Changing a nanobody against a PadR family regulator

The target is a PadR family transcriptional regulator from the bacterium Virgisporangium, and the sequence used may be just one domain of it. The site spans a pair of strands, the loop joining them, a nearby acidic loop and the edges of two helices. All structures and binding effects described here are calculated, and none has been measured.

Target sequence: MQCVDATQLLKGVLDLAVLAALRHDDGYGYDILRRLRTAGLEDVGDASVYGTLRRLFQAGYLTTYVVPSDEGPHRKYYALNAAGRVHLDRSSKVWRGFVSTMDQLLDERGITA

Starting nanobody: QVQLVESGGGSVQAGGSLRLSCAASGSTISNYLMAWFRQAPGKGREGVAVIYNTAKYRDAVKGRFTISQDNAKNTLYLQMNSLKPEDTAMYYCAASLPDSPRLVLYDPDDIDYWGQGTQVTVSS

Predicted complex (target, then binder):
């Protein structure tokens, strides 16, 4: 699949990945980047994560709050709001269905009756 | 509109513990960014802890204070351990709606609702 840019394939996946990274803990941008890389998305960059956070916030899925820090810059935390949790759950189900469909299509036997 | 009433303040010696409570009425605290602020004599109000999905703290209280909430009792708590004289302040329960970017612990003017406060005094 050399003609498919991995960056283009990651666009919709990165939205779901960022939502998932916030499932159990609110986080600032560097936290979220670290969680994604630790989970195996090692090539994801700062700009992609911050662009995704902006997009998800504008869509009404996130809230933010600032916590002062004595040892560094103040931290802007991102958090799933109620709509964001619903969207994460729904998008996860859609993703699992997509994976199942793609596995069937990529199977040498194909889809059979 | 939420109404907030703090309790549990008092005097303790350094190293002691107190647990503050904030009983909420009129609305469910799970709908809000909930926080504790404090105001020492002659100083402005400063945020010390916030909870939404998870708890976050200012560095000065991290590891000593624990913010928590009991949604069944509609009550916010602040467990304060290893208290120091510099923790002496009026402590306020605070709530903000999560419908816009919030400066909660950074800017007290961003708070939508305040309690009346409860005094904490720590003797050396």
């Amino acid at each position: 699949m050399q003609c498919v840019d991995a960056t283009q394939l990651l666009k919709g996946v990165l939205d779901l990945a960022v939502l998932a990274a916030l499932r159990h803990d609110d986080g600032y941008g560097y936290d979220i980047l670290r969680r994604l890389r630790t989970a195996g998305l090692e090539d994801v960059g700062d700009a992609s994560v911050y662009g995704t956070l902006r997009r998800l916030f504008q869509a009404g899925y996130l809230t933010t709050y600032v916590v002062p820090s004595d040892e560094g810059p103040h931290r802007k935390y991102y958090a799933l709001n109620a709509a964001g949790r619903v969207h994460l759950d729904r998008s996860s189900k859609v993703w699992r269905g997509f994976v199942s469909t793609m596995d069937q299509l990529l199977d040498e036997r194909g889809i059979t009756a | 509109q939420v109404q907030l009433v703090e309790s549990g303040g008092g005097s303790v010696q350094a190293g002691g513990s107190l647990r503050l409570s904030c009983a909420a009425s009129g609305s469910t605290i799970s709908n809000y960014l909930m926080a504790w602020f404090r105001q020492a004599p002659g100083k402005g109000r400063e945020g010390v802890a916030v909870i939404y999905n998870t708890a976050k703290y200012r560095d000065a209280v991290k590891g000593r204070f624990t913010i928590s909430q009991d949604n069944a009792k509609n009550t916010l708590y602040l467990q304060m351990n290893s208290l120091k004289p510099e923790d002496t302040a009026m402590y306020y329960c605070a709530a903000s709606l999560p419908d816009s970017p919030r400066l909660v612990l950074y800017d007290p003017d961003d708070i939508d609702y305040w309690g009346q406060g409860t005094q904490v005094t720590v003797s050396s």

Numbering runs sequentially along each chain, without an antibody scheme. In the starting model, the nanobody's CDR2 loop meets target Asp25 and Asp26, while CDR3 lies along the stretch from target Thr63 to Pro68. Each trial changes the current lead, the best nanobody so far, and is compared with it.

1. Q: What does T54S do in CDR2? A: It is predicted to boost binding. Like the threonine before it, binder Ser54 rests against target Asp25 and hydrogen-bonds to that residue and to the backbone of target Asp26. The hydroxyl seems to be the useful part, though the unchanged contacts do not explain why dropping a methyl group helps. This variant becomes the current lead.

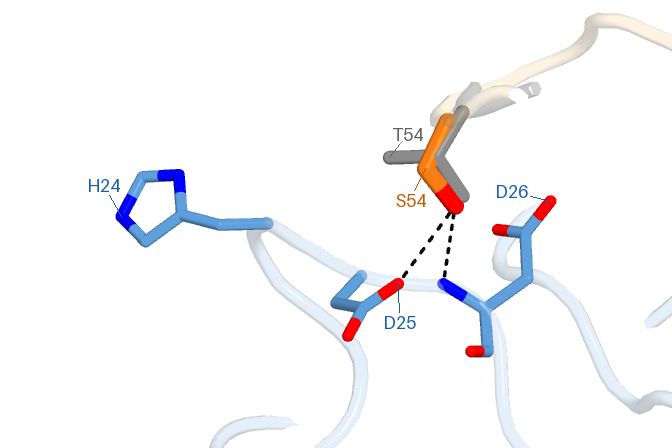
T54S beside target His24, Asp25 and Asp26, with the old side chain in gray, the new one in orange and target residues in blue. Dashes in these pictures mark polar contacts in a single prediction; only those that persist from model to model count as bonds in the text.

2. Q: How does K56R + P98L + D107Y + D110L fare? A: Predicted affinity is much lower, and the complex cannot be modelled reliably. In the current lead, binder Lys56 forms a salt bridge with target Asp25, and binder Pro98 touches target Thr63. The two replaced CDR3 aspartates have no steady partner. Disturbing either contact could be costly, but the changes cannot be judged separately.

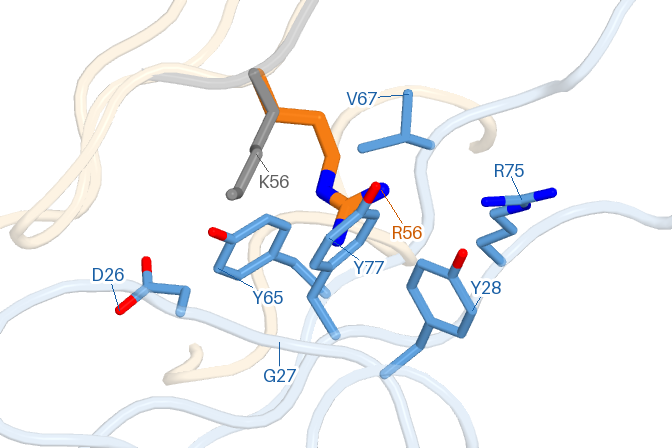
K56R overlaid on the earlier pose, near target Asp26, Tyr65, Val67 and Tyr77.

3. Q: What follows from Y52R in CDR2? A: This change is expected to hurt. Binder Tyr52 lies against target Thr63, Ala79 and Asn81, whereas arginine only grazes the area, including target Asp26. A broad, flat ring probably fills this patch better than a flexible charged chain, even with an acid nearby.

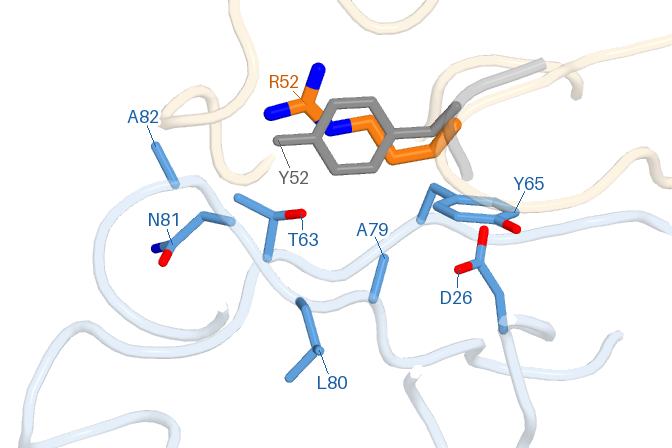
Y52R among target Asp26, Thr63, Tyr65, Ala79 and Asn81.

4. Q: What about K56R + P98D + L105F + Y106D? A: The calculation strongly disfavors this set and finds no trustworthy placement for it. Besides altering binder Lys56 and Pro98, it replaces binder Leu105, which sits on target Val67 and Pro68, and binder Tyr106, which meets target Val66 and His74. With so much of the interface altered, no single change can take the blame.

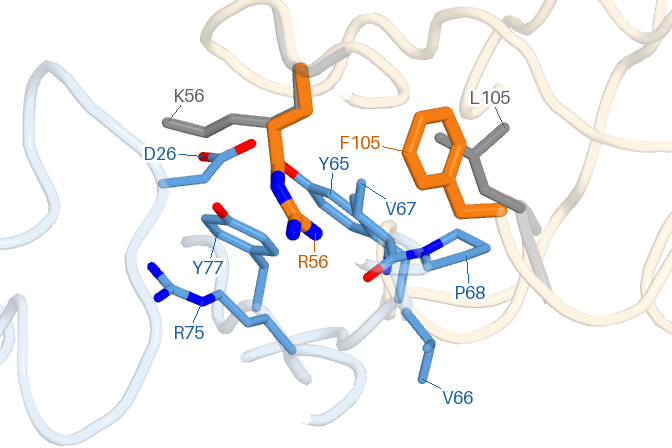
K56R and L105F overlaid on the earlier pose, with target Asp26, Tyr65, Val67 and Pro68.

5. Q: How does the CDR3 change L105D perform? A: It is predicted to diminish binding sharply, leaving the binding geometry uncertain. Binder Leu105 covers target Val67 and Pro68, both nonpolar. Aspartate would offer less greasy surface and would have to shed water with no compensating charge from either residue, a likely reason for the drop.

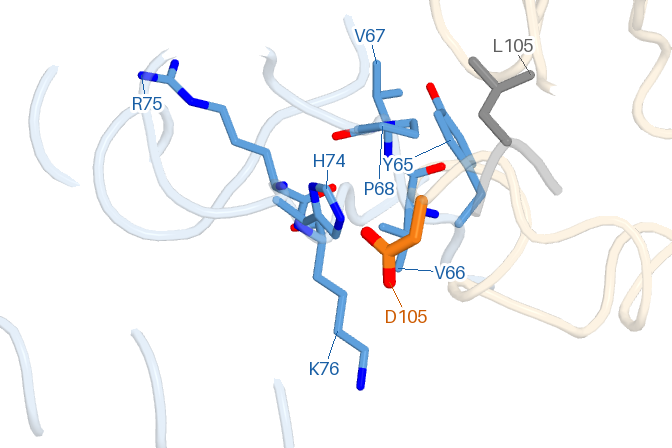
L105D overlaid on the earlier pose, near target Val66, Val67 and Pro68.

6. Q: What is the effect of K56M in CDR2? A: Predicted affinity falls steeply, with no dependable model of the complex. Binder Lys56 does two jobs: its amine pairs with target Asp25 and hydrogen-bonds to the backbone of target Asp26, while its chain lies against target Tyr65, Val67 and Tyr77. Methionine can imitate the chain but lacks the amine. That suggests the charged tip matters, despite the like charge of target Arg35 nearby.

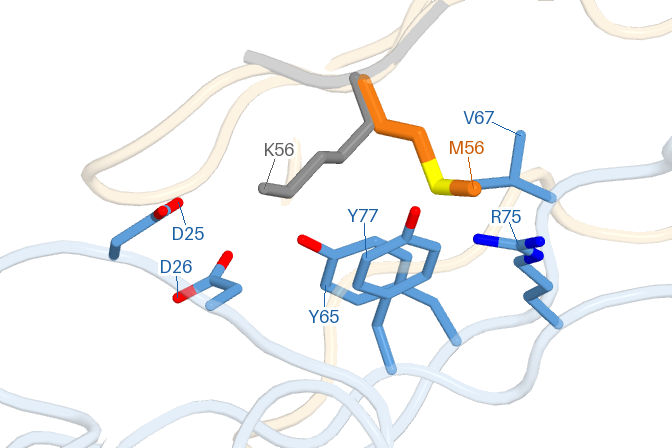
K56M overlaid on the earlier pose, with target Asp25, Asp26, Tyr65 and Tyr77.

7. Q: Where does Y52K + N53D + S54N + D59Y lead? A: These CDR2 changes are expected to hurt badly, and their contacts cannot be read with confidence. They remove the ring of binder Tyr52 and alter the residues through which the binder hydrogen-bonds to target Asp25, Asp26, Asp70, Leu80 and Arg85. Binder Asp53 would also bring a negative charge next to target Asp26. Repulsion is plausible, but it is only one candidate cause.

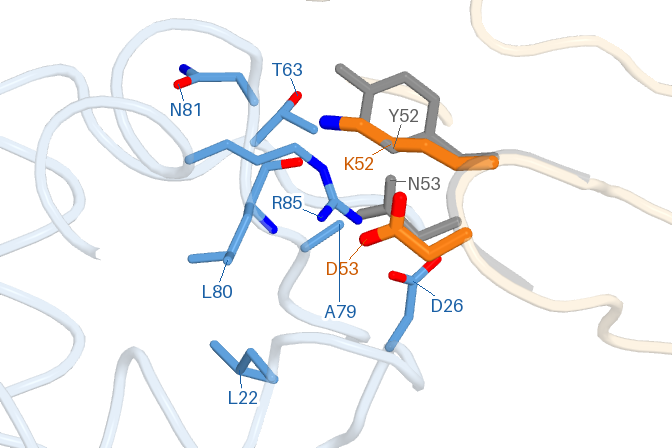
Y52K and N53D overlaid on the earlier pose, near target Asp26, Ala79, Leu80 and Arg85.

8. Q: And K56I? A: It is heavily disfavored by the calculation, which settles on no convincing arrangement. Isoleucine is short and branched, and cannot form the salt bridge from binder Lys56 to target Asp25. Together with the methionine result, this implies that nonpolar contact with the target's tyrosines is not enough.

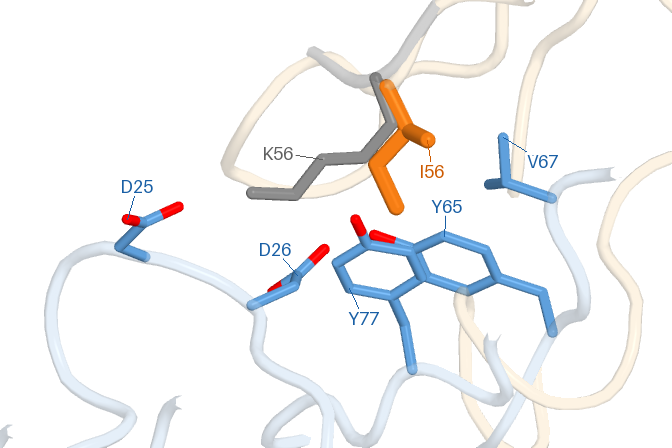
K56I overlaid on the earlier pose, with target Asp25, Asp26, Tyr65 and Tyr77.

9. Q: What does R102T do in CDR3? A: Predicted affinity is far lower, and the nanobody's position becomes doubtful. Binder Arg102 meets the target through a hydrogen bond between its backbone and that of target Thr64. Threonine has the same backbone atoms, so the contacts alone do not explain the loss.

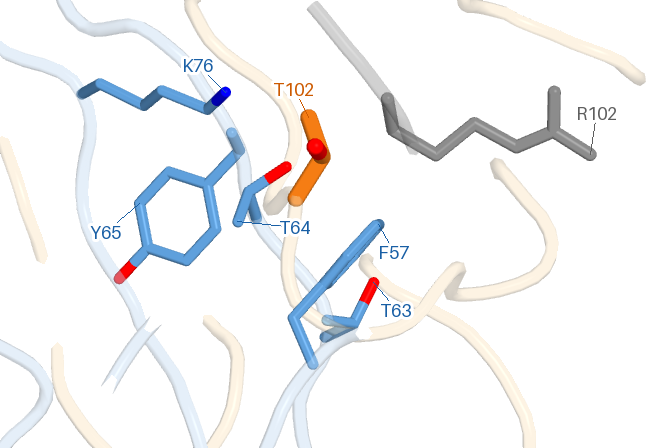
R102T overlaid on the earlier pose, near target Phe57, Thr63 and Thr64.

10. Q: How does R102I compare with the current lead? A: It is predicted to diminish binding greatly. The backbone bond to target Thr64 disappears, and binder Ile102 makes no lasting contact. Isoleucine and threonine both branch close to the backbone, so they may reshape the loop, or arginine may support it in a way the contacts do not reveal.

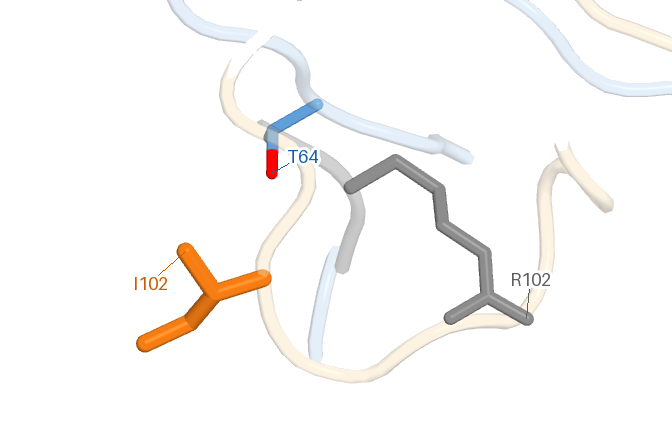
R102I beside target Thr64.

11. Q: What comes of S54T + K56R + S96A + S100T? A: Although each change is chemically mild, the set is expected to hurt severely and gives no reliable complex. It undoes the serine of trial 1, enlarges the charged group facing target Asp25, and alters binder Ser100, whose backbone bonds to target Thr63. Binder Ser96 has no steady contact. Arginine may fit the lysine's slot poorly, but this trial does not isolate it.

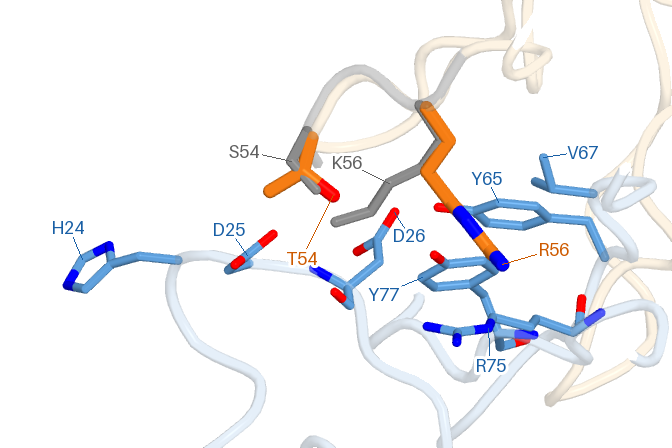
K56R and S54T overlaid on the earlier pose, with target Asp25, Asp26, Tyr65 and Tyr77.

12. Q: What happens with P98T in CDR3? A: The calculation disfavors it by a wide margin and cannot place the nanobody securely. Binder Pro98 rests on target Thr63 and hydrogen-bonds to it through the backbone. Proline's ring restricts the chain, so replacing it may loosen the loop shape behind these contacts.

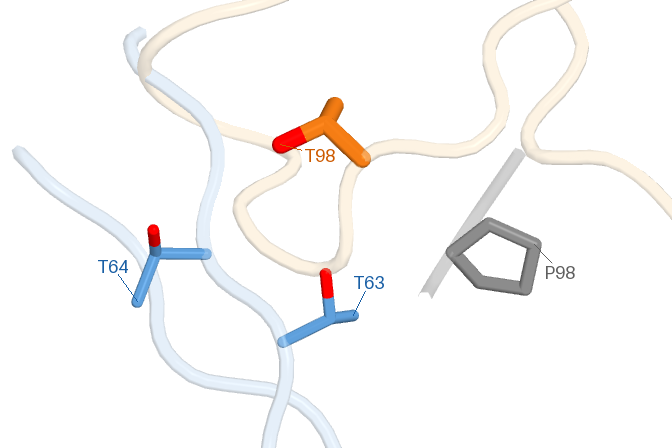
P98T overlaid on the earlier pose, next to target Thr63 and Thr64.

13. Q: How does R58L + P98L + R102Q + L105I turn out? A: Predicted affinity drops a long way, and the modelled complex is unreliable. Binder Arg58 normally touches target Pro68 and forms a salt bridge with target Asp70, a bond leucine cannot make. The other changes strike CDR3 positions already shown to be sensitive, so several losses may be adding up.

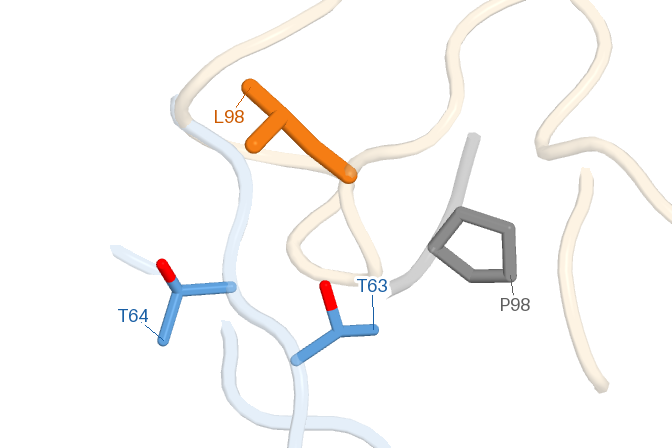
P98L overlaid on the earlier pose, next to target Thr63 and Thr64.

14. Q: What is the result of A55G + L97G + V104Y + Y106D? A: This set is predicted to boost binding. Binder position 104 trades valine's contact with target Tyr65 for a tyrosine that lies on target Val66 and His74 and hydrogen-bonds to the histidine. Binder Tyr106 previously covered those two residues, and Asp106 now touches target Pro68 instead. Elsewhere, binder Leu103 gains a backbone bond with target Val66, and binder Leu33 reaches target Thr63. Positions 55 and 97 have no steady contact before or after. Shifting the ring along CDR3 may seat the loop better, though the gain belongs to the whole set, which carries forward as the current lead.

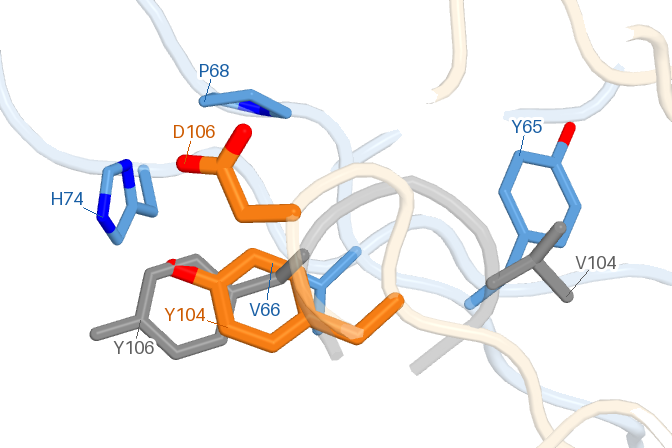
V104Y and Y106D with target Tyr65, Val66, Pro68 and His74.

15. Q: What does Y57F do in CDR2? A: It is expected to hurt considerably, and no credible binding geometry emerges. Binder Tyr57 only brushes target Val67, so the interface offers little explanation. The lost hydroxyl may help hold the nanobody's own structure in place.

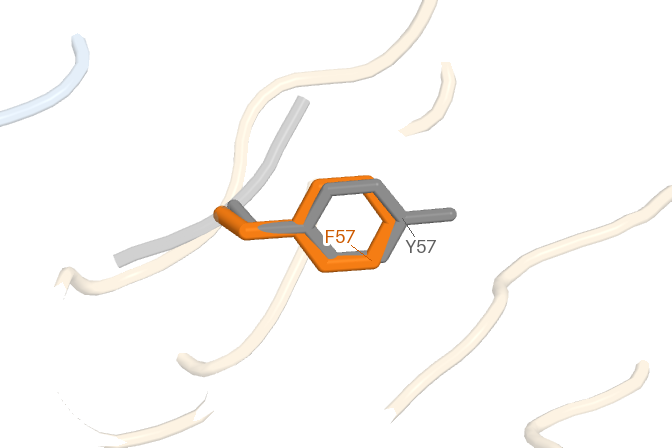
Y57F overlaid on the earlier pose, with no target residue close enough to be drawn.

16. Q: How about S54G + K56R + Y104I + L105F? A: The combination is strongly disfavored by the calculation, and its placement is uncertain. It removes the binder hydroxyl facing target Asp25 and the ring that bonds to target His74, while putting bulkier side chains at binder positions 56 and 105. Any of these could contribute.

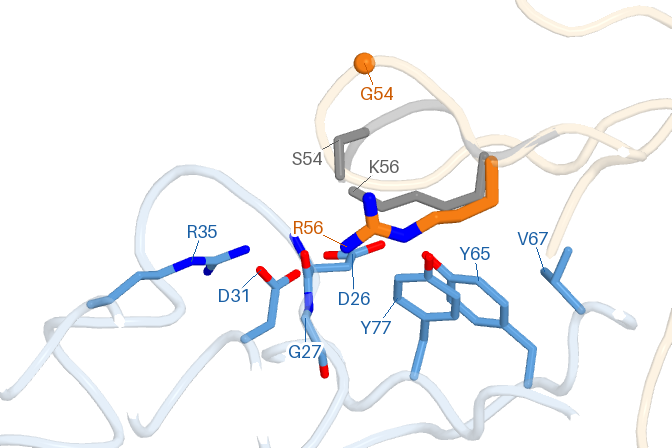
K56R and S54G overlaid on the earlier pose, near target Asp26, Arg35, Tyr65 and Tyr77.

17. Q: What happens when D106Y restores the starting residue? A: Predicted affinity is lower. Binder Tyr106 keeps the contact with target Pro68 and adds target Val66, but binder Tyr104 loses both its packing and its hydrogen bond with target His74. Binder Leu33 also leaves target Thr63. The two rings appear to compete for one patch, so a smaller residue at 106 seems useful when Tyr104 is present.

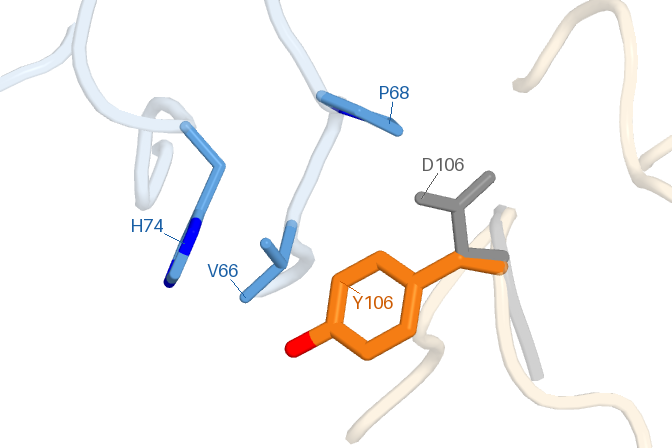
D106Y near target Val66, Pro68 and His74.

18. Q: And D106N? A: Predicted affinity is essentially unchanged, and the current lead keeps its aspartate. Binder Asn106 touches target Pro68 just as Asp106 does. Since the two are alike in shape, compact size probably matters more here than negative charge.

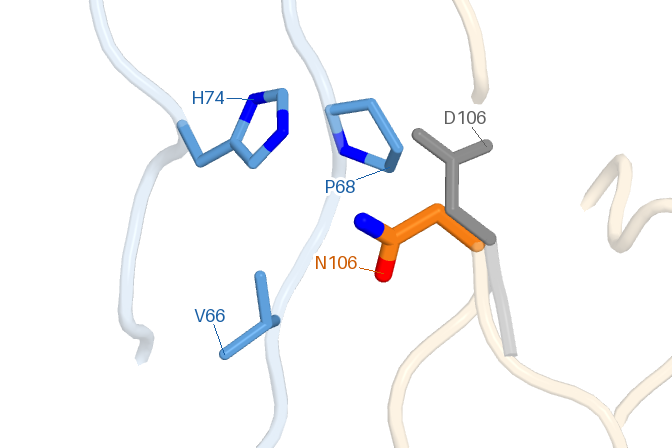
D106N near target Val66, Pro68 and His74.

19. Q: What does L33A + S54G + L103P + L105F give? A: It is predicted to diminish binding markedly, with no firm model of the complex. Alanine shortens the binder's CDR1 residue that covers target Thr63 and Tyr65, and glycine removes the hydroxyl of binder Ser54. Binder Leu103 and Leu105 both form backbone bonds with target Val66, which proline's missing amide hydrogen or phenylalanine's bulk could upset. Their individual effects remain unresolved.

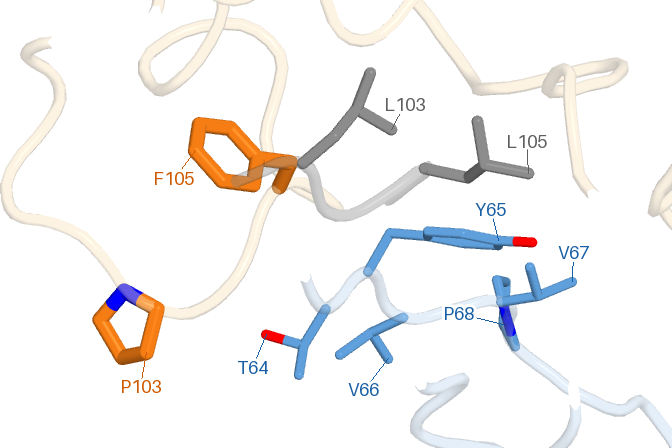
L105F and L103P overlaid on the earlier pose, along target Thr64 through Pro68.

The best design overall comes from trial 14 and carries T54S + A55G + L97G + V104Y + Y106D. Its predicted affinity is far higher than that of the starting nanobody, and its interface is modelled with confidence.

Final nanobody: QVQLVESGGGSVQAGGSLRLSCAASGSTISNYLMAWFRQAPGKGREGVAVIYNSGKYRDAVKGRFTISQDNAKNTLYLQMNSLKPEDTAMYYCAASGPDSPRLYLDDPDDIDYWGQGTQVTVSS

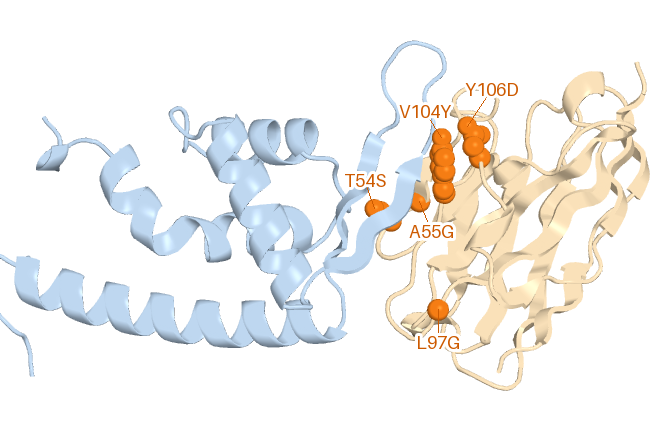
The whole final complex, with the target in pale blue, the binder in pale orange and side chains that differ from the start as orange spheres.

So what does this target want? At the acidic loop around target Asp25 and Asp26, the predictions favor lysine at binder position 56 and a small hydroxyl side chain at 54, with Asn53 adding hydrogen bonds. Along the target's strands, they favor a tyrosine ring at binder position 52, on target Thr63, Ala79 and Asn81, and leucine at 105, on target Val67 and Pro68. The best model also pairs the backbones of binder Leu103 and Leu105 with target Val66 and sets binder Tyr104 against target His74, next to a compact aspartate at 106, where asparagine does about as well.

The predictions argue against nonpolar replacements at binder position 56, arginine at 52, an acid at 105 and a second ring at 106 alongside Tyr104. Arginine at 56 appears only in disfavored combinations, so its own effect is unknown. They also favor keeping binder Tyr57, Pro98 and Arg102, where single changes carry large computed costs despite little direct contact in the final model.